A binder for this site on a bacterial T9SS C-terminal target domain-containing protein faces a problem of mixed chemistry: across its strands and loops, hydrophobic side chains lie beside acidic and basic ones, which are costly to bury without a partner. The binder here is an antibody Fv. Every complex described is a model, and every outcome is computed rather than measured.

Target: MPIAAELSDPFNPSTQITFSLKENARVSLSVYDVLGRQVASLVDGQMIHGQHTITFDGTTLPSGLYICRLKTDSFSDEIKMLLLK

Starting design: VH: QVQLVQSGAEVKETGESLNISCKVSGNSLIRYAISWVRQMPGNGLEWMGRIDLEDSVTNYRPSFQGHVTISADKSTSTAYLQWRSLKASDTAMYYCARSPVFSWDGILFYGPFTIWGQGTMVTVSS VL: EIVMTQSPLTLPVTPGAPASISCRSSQSLLDSDGYSYLDWYLQKPGQSPQLLIYLANVRFSGVPDRFSGSGSGTDFTLKISRVEAEDVGVYYCMQNLKGSDFGQGTRLEIK

Structure prediction before any mutation:
Amino acid sequence: MPIAAELSDPFNPSTQITFSLKENARVSLSVYDVLGRQVASLVDGQMIHGQHTITFDGTTLPSGLYICRLKTDSFSDEIKMLLLK
Amino acid sequence: QVQLVQSGAEVKETGESLNISCKVSGNSLIRYAISWVRQMPGNGLEWMGRIDLEDSVTNYRPSFQGHVTISADKSTSTAYLQWRSLKASDTAMYYCARSPVFSWDGILFYGPFTIWGQGTMVTVSS
Amino acid sequence: EIVMTQSPLTLPVTPGAPASISCRSSQSLLDSDGYSYLDWYLQKPGQSPQLLIYLANVRFSGVPDRFSGSGSGTDFTLKISRVEAEDVGVYYCMQNLKGSDFGQGTRLEIK
Repeated sequence: MPIAAELSDPFNPSTQITFSLKENARVSLSVYDVLGRQVASLVDGQMIHGQHTITFDGTTLPSGLYICRLKTDSFSDEIKMLLLK
Repeated sequence: QVQLVQSGAEVKETGESLNISCKVSGNSLIRYAISWVRQMPGNGLEWMGRIDLEDSVTNYRPSFQGHVTISADKSTSTAYLQWRSLKASDTAMYYCARSPVFSWDGILFYGPFTIWGQGTMVTVSS
Repeated sequence: EIVMTQSPLTLPVTPGAPASISCRSSQSLLDSDGYSYLDWYLQKPGQSPQLLIYLANVRFSGVPDRFSGSGSGTDFTLKISRVEAEDVGVYYCMQNLKGSDFGQGTRLEIK
């Protein structure tokens, strides 16, 4: 399952994260800093198949690189996102 | 809180083998790689290579390929730097450092060295 | 391998004065994602290196704002607006696009 952020990276203060599910799944979509500390939980629950778009709001976060991780029972993927304020 | 804890100092003779370690302690929530960095006495930093702890893929600086082996044990979150036959020129401080790893469109990216080990001093006498 | 060249190699500075360190790479560090993969590290006497700046101009968490990075492609600069005694050490640039390569280091000294 691919995951993509907006191509207007770097972003300030918000970006959109798009992913697709081939089948209904329990999804964890979380954001981490470069030290691996969790800074957001965007999704934690059951989702239907299809395309989803979730907004990540970095208003309260410092400028820096963030890692968005999508996890299901059968899959995980990670993308980088650069917040420049 | 993630830390990199390296094995203790080593005093060896030329021709001996050596294995030094770098253990990632603490709960890591991201994909990462461990790099080894050499600092010869009185000299600067020199990247030797890295291993991705997810897939065990290594990348070496060409000058170190064949001279050292980088490996990892994923179950213990430990990376290793190994010599089959030490040379006097291997006398140095050896650091490990951790980078986040990202995947985008099938391509891997490596972040900066955000966490460093304390160093392992290796002294090789002739 | 990408050759990283720093200047000056030794930088004596009066406390409170600004400092500037140049780093040049033999190849462009600009990737198709629009970022230049250039880091700055500080090694204080007797310590492990520590990250200051990554992606040319992004300050790492906890790094004072008197440190700033600039540049793109092949030509990069680290600036310290007001040098403090705790800033003494060796500063390294490092390319992180194709493997990693450090510059030779710049020793910052209080004069």

Numbering is sequential along each chain. Binder residues are marked heavy-chain or light-chain, and unmarked residues belong to the target. Each step is compared with the current lead, initially the starting design.

Step 1 makes heavy-chain G106K/light-chain N57F, and the predicted hold on the target is tighter. Light-chain N57, in CDR-L2, has no stable contact, whereas the phenylalanine rests against L84. Heavy-chain position 106 has no steady partner in either form. The new hydrophobic contact is the likelier cause, though neither mutation is tested alone. This design becomes the current lead.

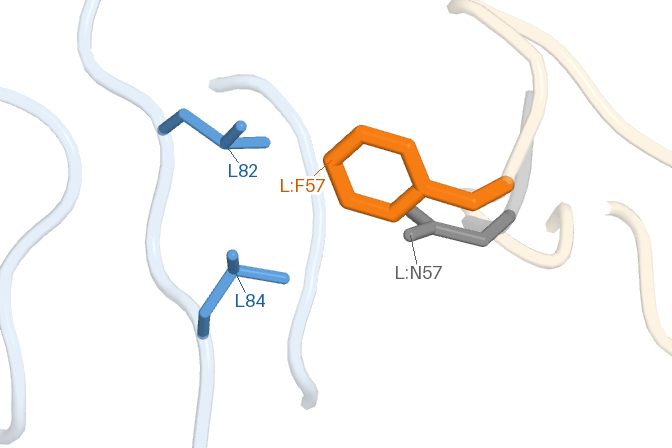
Light-chain N57F beside L82 and L84, with the old side chain in gray, the new one in orange and target residues in blue. The close-ups each come from a single predicted structure, whose polar contacts are dashed; the text follows the consensus of the predictions, so the two can differ.

In step 2, predicted affinity following light-chain D33R turns out lower. The CDR-L1 aspartate lies against K80 and forms a salt bridge with it. Arginine puts a positive charge near that lysine, probably replacing attraction with repulsion. The current lead stays.

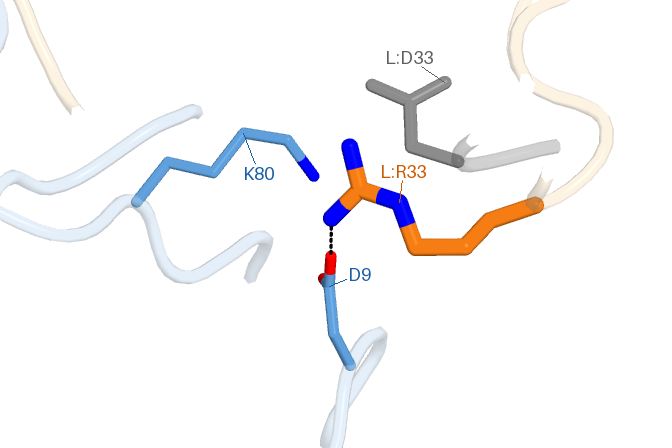
Light-chain D33R beside D9 and K80.

Step 3, light-chain D33Q, leaves the Fv a weaker predicted binder. Glutamine hydrogen-bonds to K80 but cannot form the salt bridge. Elsewhere, heavy-chain R31 meets E78, and heavy-chain P100 shifts from V34 to I67. Since a neutral partner also falls short, the negative charge itself appears to matter, and aspartate is retained.

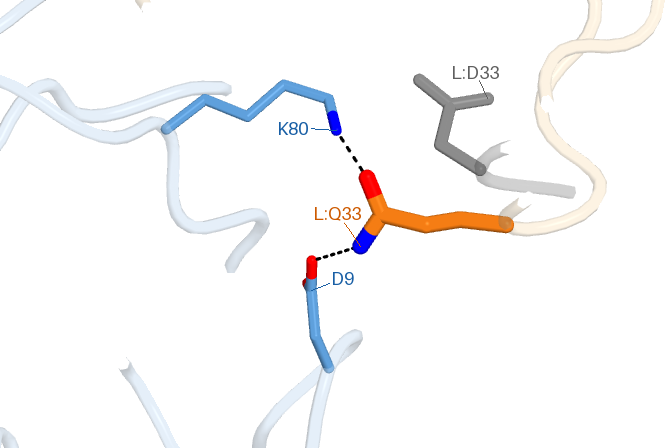
Light-chain D33Q beside D9 and K80.

Step 4 makes heavy-chain P100N/light-chain Y37F, and the modelled hold is far looser. In the current lead, the CDR-H3 proline sits on V34 and the tyrosine only grazes K80. The variant yields no reliable complex, so its contacts are unknown. A polar amide may suit V34 poorly, but the mutations cannot be separated, and both are discarded.

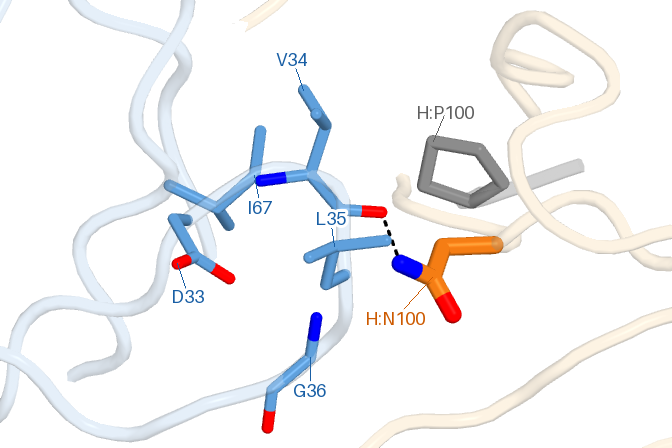
Heavy-chain P100N near V34, L35 and I67.

In step 5, computed affinity following heavy-chain F102N is much lower. The CDR-H3 phenylalanine packs against L65 and K80, whose long side chain is hydrocarbon up to its charged tip. With asparagine, the Fv cannot be placed with confidence. This single mutation suggests that the interface depends on a large nonpolar group here, and the ring stays.

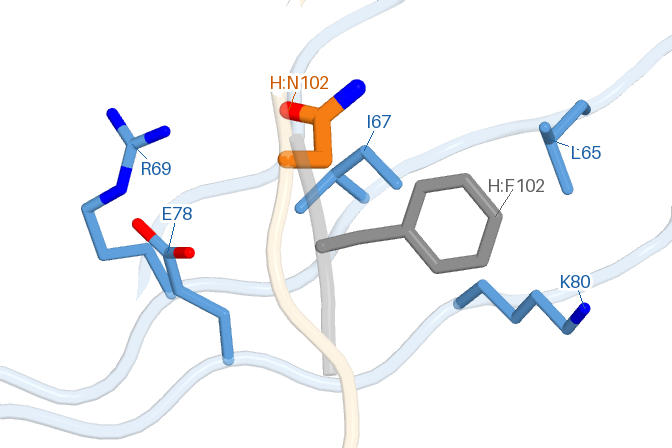
Heavy-chain F102N near L65, I67 and K80.

Step 6, heavy-chain V101I/F102L, gives a weaker predicted binder. The leucine touches I67 in place of the ring's partners, L65 and K80, while the isoleucine loses the valine's faint contact with E78. Hydrophobicity alone may be insufficient at heavy-chain position 102, although the neighbouring mutation clouds the comparison. Neither is kept.

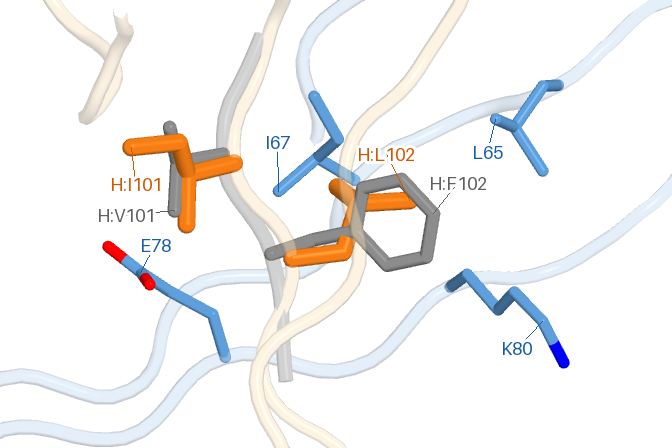
Heavy-chain V101I/F102L near L65, I67, E78 and K80.

Step 7 makes heavy-chain I30V/P100V/F109Q, and the predicted hold is tighter. Heavy-chain V30 keeps the isoleucine's contacts with Y32 and G36. Heavy-chain V100 reaches I67 as well as the proline's partner, V34, and heavy-chain Q109 hydrogen-bonds to K80 where phenylalanine had no lasting contact. Salt bridges also appear from heavy-chain R31 to E78 and from heavy-chain E54 to R69. Fuller packing and better charge pairing may both contribute, but no single mutation can be credited. All three enter the current lead.

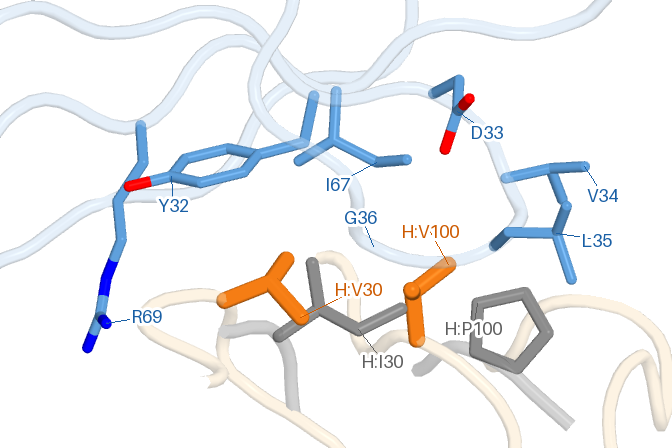
Heavy-chain I30V/P100V near Y32, V34, G36 and I67.

In step 8, predicted affinity following heavy-chain V30T/light-chain F60L is lower. Threonine, shaped like valine but more polar, still meets Y32 and G36. The light-chain phenylalanine covers V34 and L35, whereas leucine only brushes V34, and heavy-chain I115 also loses L35. Uncovering this hydrophobic loop is a plausible cause, though the threonine may contribute. The current lead is unchanged.

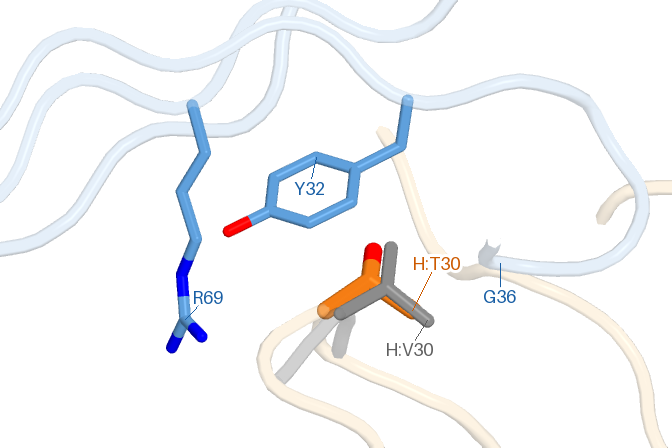
Heavy-chain V30T beside Y32 and G36.

Step 9, heavy-chain R31A with light-chain Y35W/Y54W, leaves a far weaker predicted binder. In the current lead, the arginine pairs with E78. Light-chain Y35 hydrogen-bonds to D9 and lies against D9, K80 and L82, while light-chain Y54, a framework residue, contacts V34 and L65 and hydrogen-bonds to the L65 backbone. No dependable model of the variant emerges. Alanine removes a charge and the tryptophans swap hydroxyls for bulk, any of which could be responsible. All are dropped.

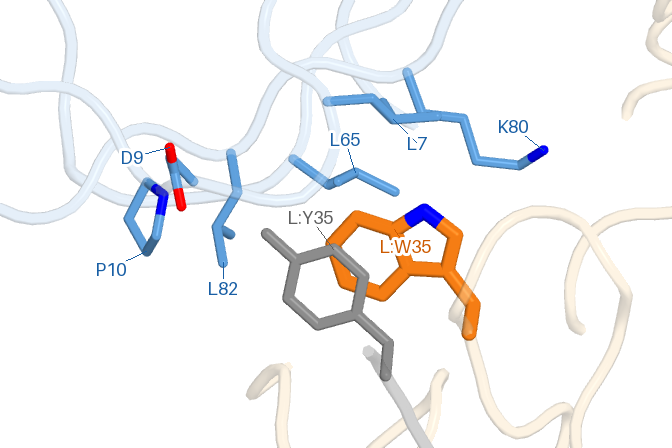
Light-chain Y35W near D9, K80 and L82.

Step 10 makes heavy-chain L29S, and the computed hold is tighter. The CDR-H1 leucine packs against Y32, whereas serine hydrogen-bonds to it, and the backbone hydrogen bond to R69 persists. Tyrosine offers a hydroxyl as well as a ring, and a small polar partner seems to suit it better at this spot. The variant becomes the current lead.

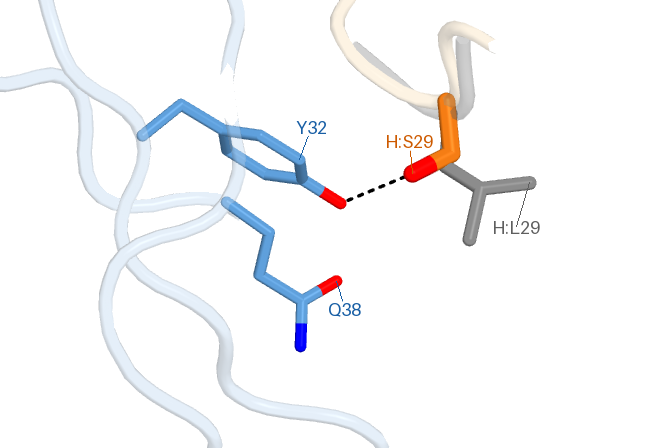
Heavy-chain L29S beside Y32 and Q38.

In step 11, modelled affinity following heavy-chain R31Y/R98H turns out lower. Tyrosine gives up the salt bridge to E78, and the shorter histidine merely skims L35, whose backbone the arginine hydrogen-bonded. Heavy-chain S29 and E54 also lose their polar links to Y32 and R69. New contacts arise with E78, K80 and L65 but apparently do not compensate. Both arginines are retained.

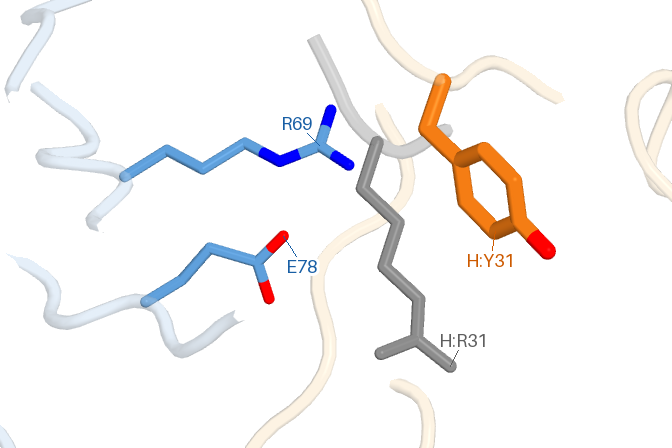
Heavy-chain R31Y near R69 and E78.

Step 12, heavy-chain F102V/light-chain F57M, leaves a much weaker predicted binder. In the current lead, the heavy-chain ring spans L65, I67, E78, I79 and K80, of which valine keeps only I67 and K80. Methionine trades the light-chain ring's packing on L84 for glancing contact with L82 and L84. Heavy-chain R31 loses E78 and heavy-chain S103 loses D77, although heavy-chain Q109 regains a hydrogen bond to K80 that the current lead lacks. Reduced packing at either site may explain the drop, and both rings stay.

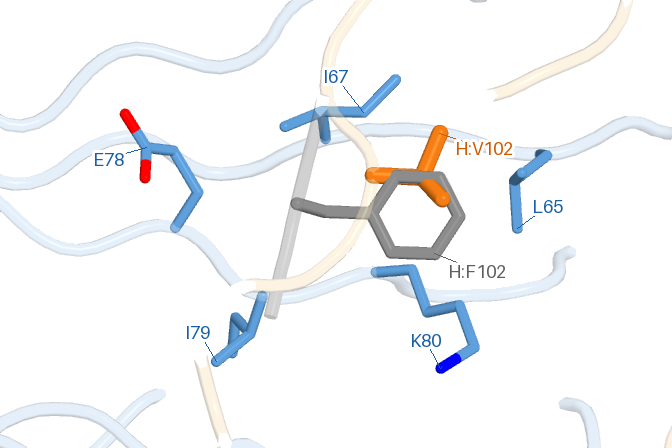
Heavy-chain F102V near L65, I67, E78, I79 and K80.

Step 13 makes heavy-chain V30I/S103I/T114D, and the predicted hold is far looser. In the current lead, the valine contacts Y32 and G36, the serine hydrogen-bonds to D77 and the E78 backbone, and the threonine lies on V34 and L35 while hydrogen-bonding to the V34 backbone. The variant has no trustworthy bound arrangement. Earlier leads accommodate heavy-chain I30, so the lost serine hydroxyl and the charge introduced beside a hydrophobic loop are the likelier problems. None is carried forward.

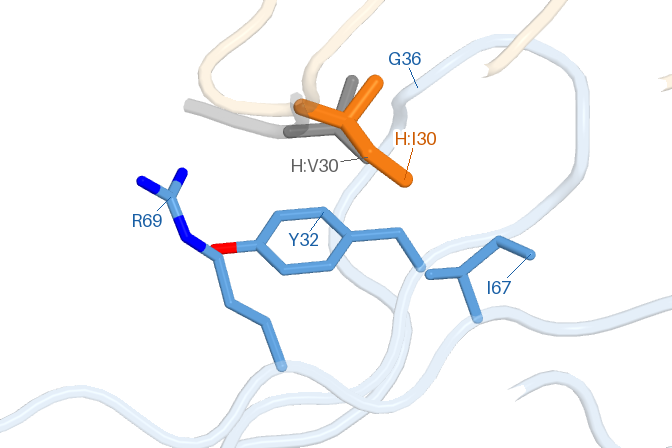
Heavy-chain V30I near Y32, G36 and I67.

In step 14, predicted affinity following heavy-chain F102L alone is lower. Leucine keeps L65, I67 and K80 but misses E78 and I79, and the adjacent heavy-chain S103 loses its hydrogen bonds to D77 and E78. Heavy-chain Q109 again finds K80. The broad ring probably both covers the surface and holds its neighbour against the target strand, and it is kept.

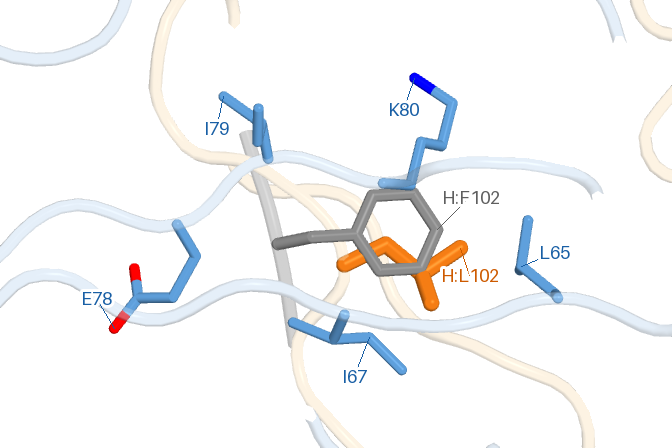
Heavy-chain F102L near L65, I67, E78, I79 and K80.

Step 15, heavy-chain S28D/R31Y with light-chain Y54V, leaves a far weaker predicted binder. The serine has only marginal contact with G36, but the arginine pairs with E78 and the light-chain tyrosine engages V34 and L65. No confident complex results. Heavy-chain R31Y still allows one in step 11, which hints that the other mutations add to the loss. The current lead stands.

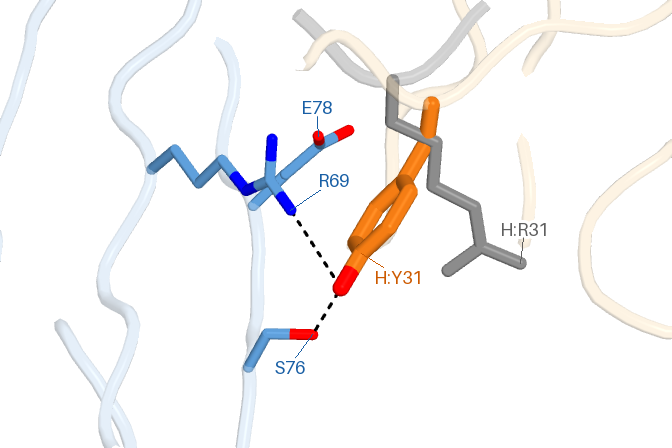
Heavy-chain R31Y near R69, S76 and E78.

Step 16 makes heavy-chain W104Y, and the predicted hold is neither appreciably tighter nor looser. Each aromatic side chain makes only slight contact with K80, so the exchange presumably alters little at the interface. The tryptophan remains.

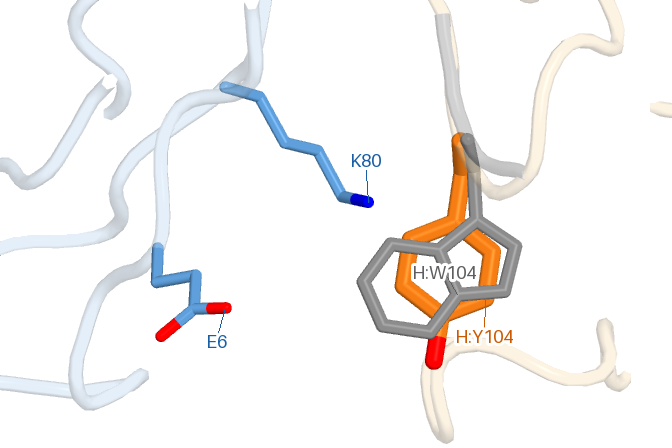
Heavy-chain W104Y near E6 and K80.

The best design overall comes from step 10 and carries heavy-chain L29S/I30V/P100V/G106K/F109Q and light-chain N57F. It is predicted to bind far better than the starting design, with a confidently modelled interface.

Final design: VH: QVQLVQSGAEVKETGESLNISCKVSGNSSVRYAISWVRQMPGNGLEWMGRIDLEDSVTNYRPSFQGHVTISADKSTSTAYLQWRSLKASDTAMYYCARSVVFSWDKILQYGPFTIWGQGTMVTVSS VL: EIVMTQSPLTLPVTPGAPASISCRSSQSLLDSDGYSYLDWYLQKPGQSPQLLIYLAFVRFSGVPDRFSGSGSGTDFTLKISRVEAEDVGVYYCMQNLKGSDFGQGTRLEIK

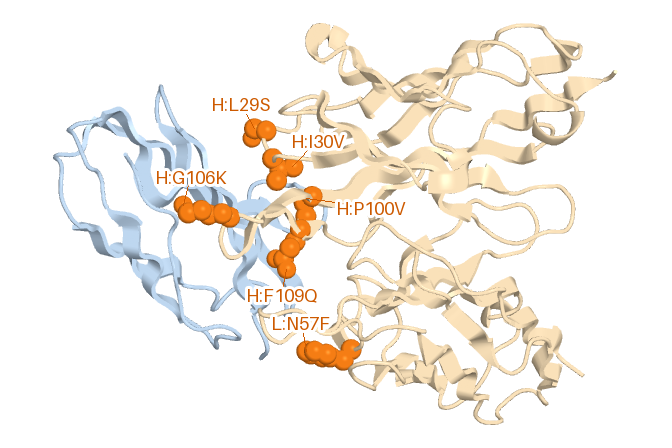
The whole final complex, with the target in pale blue, the binder in pale orange and side chains that differ from the start as orange spheres.

For this target, the predictions favor a hydrophobic centre bordered by matched polar groups. Single mutations most clearly support phenylalanine at heavy-chain 102 over L65, I67 and the E78 to K80 stretch, an acid at light-chain 33 facing K80, and a small hydrogen-bonding residue at heavy-chain 29 beside Y32. Heavy-chain 104 accepts either aromatic tried.

Combined mutations lend less direct support to valines at heavy-chain 30 and 100, phenylalanines at light-chain 57 and 60, and tyrosines at light-chain 35 and 54. They also favor arginines at heavy-chain 31 and 98, facing E78 and the L35 backbone, and hydroxyl side chains at heavy-chain 103 and 114. The models argue against shrinking the central ring, placing a neutral or positive residue at light-chain 33 and, more tentatively, leaving V34 and L35 uncovered or facing an acid.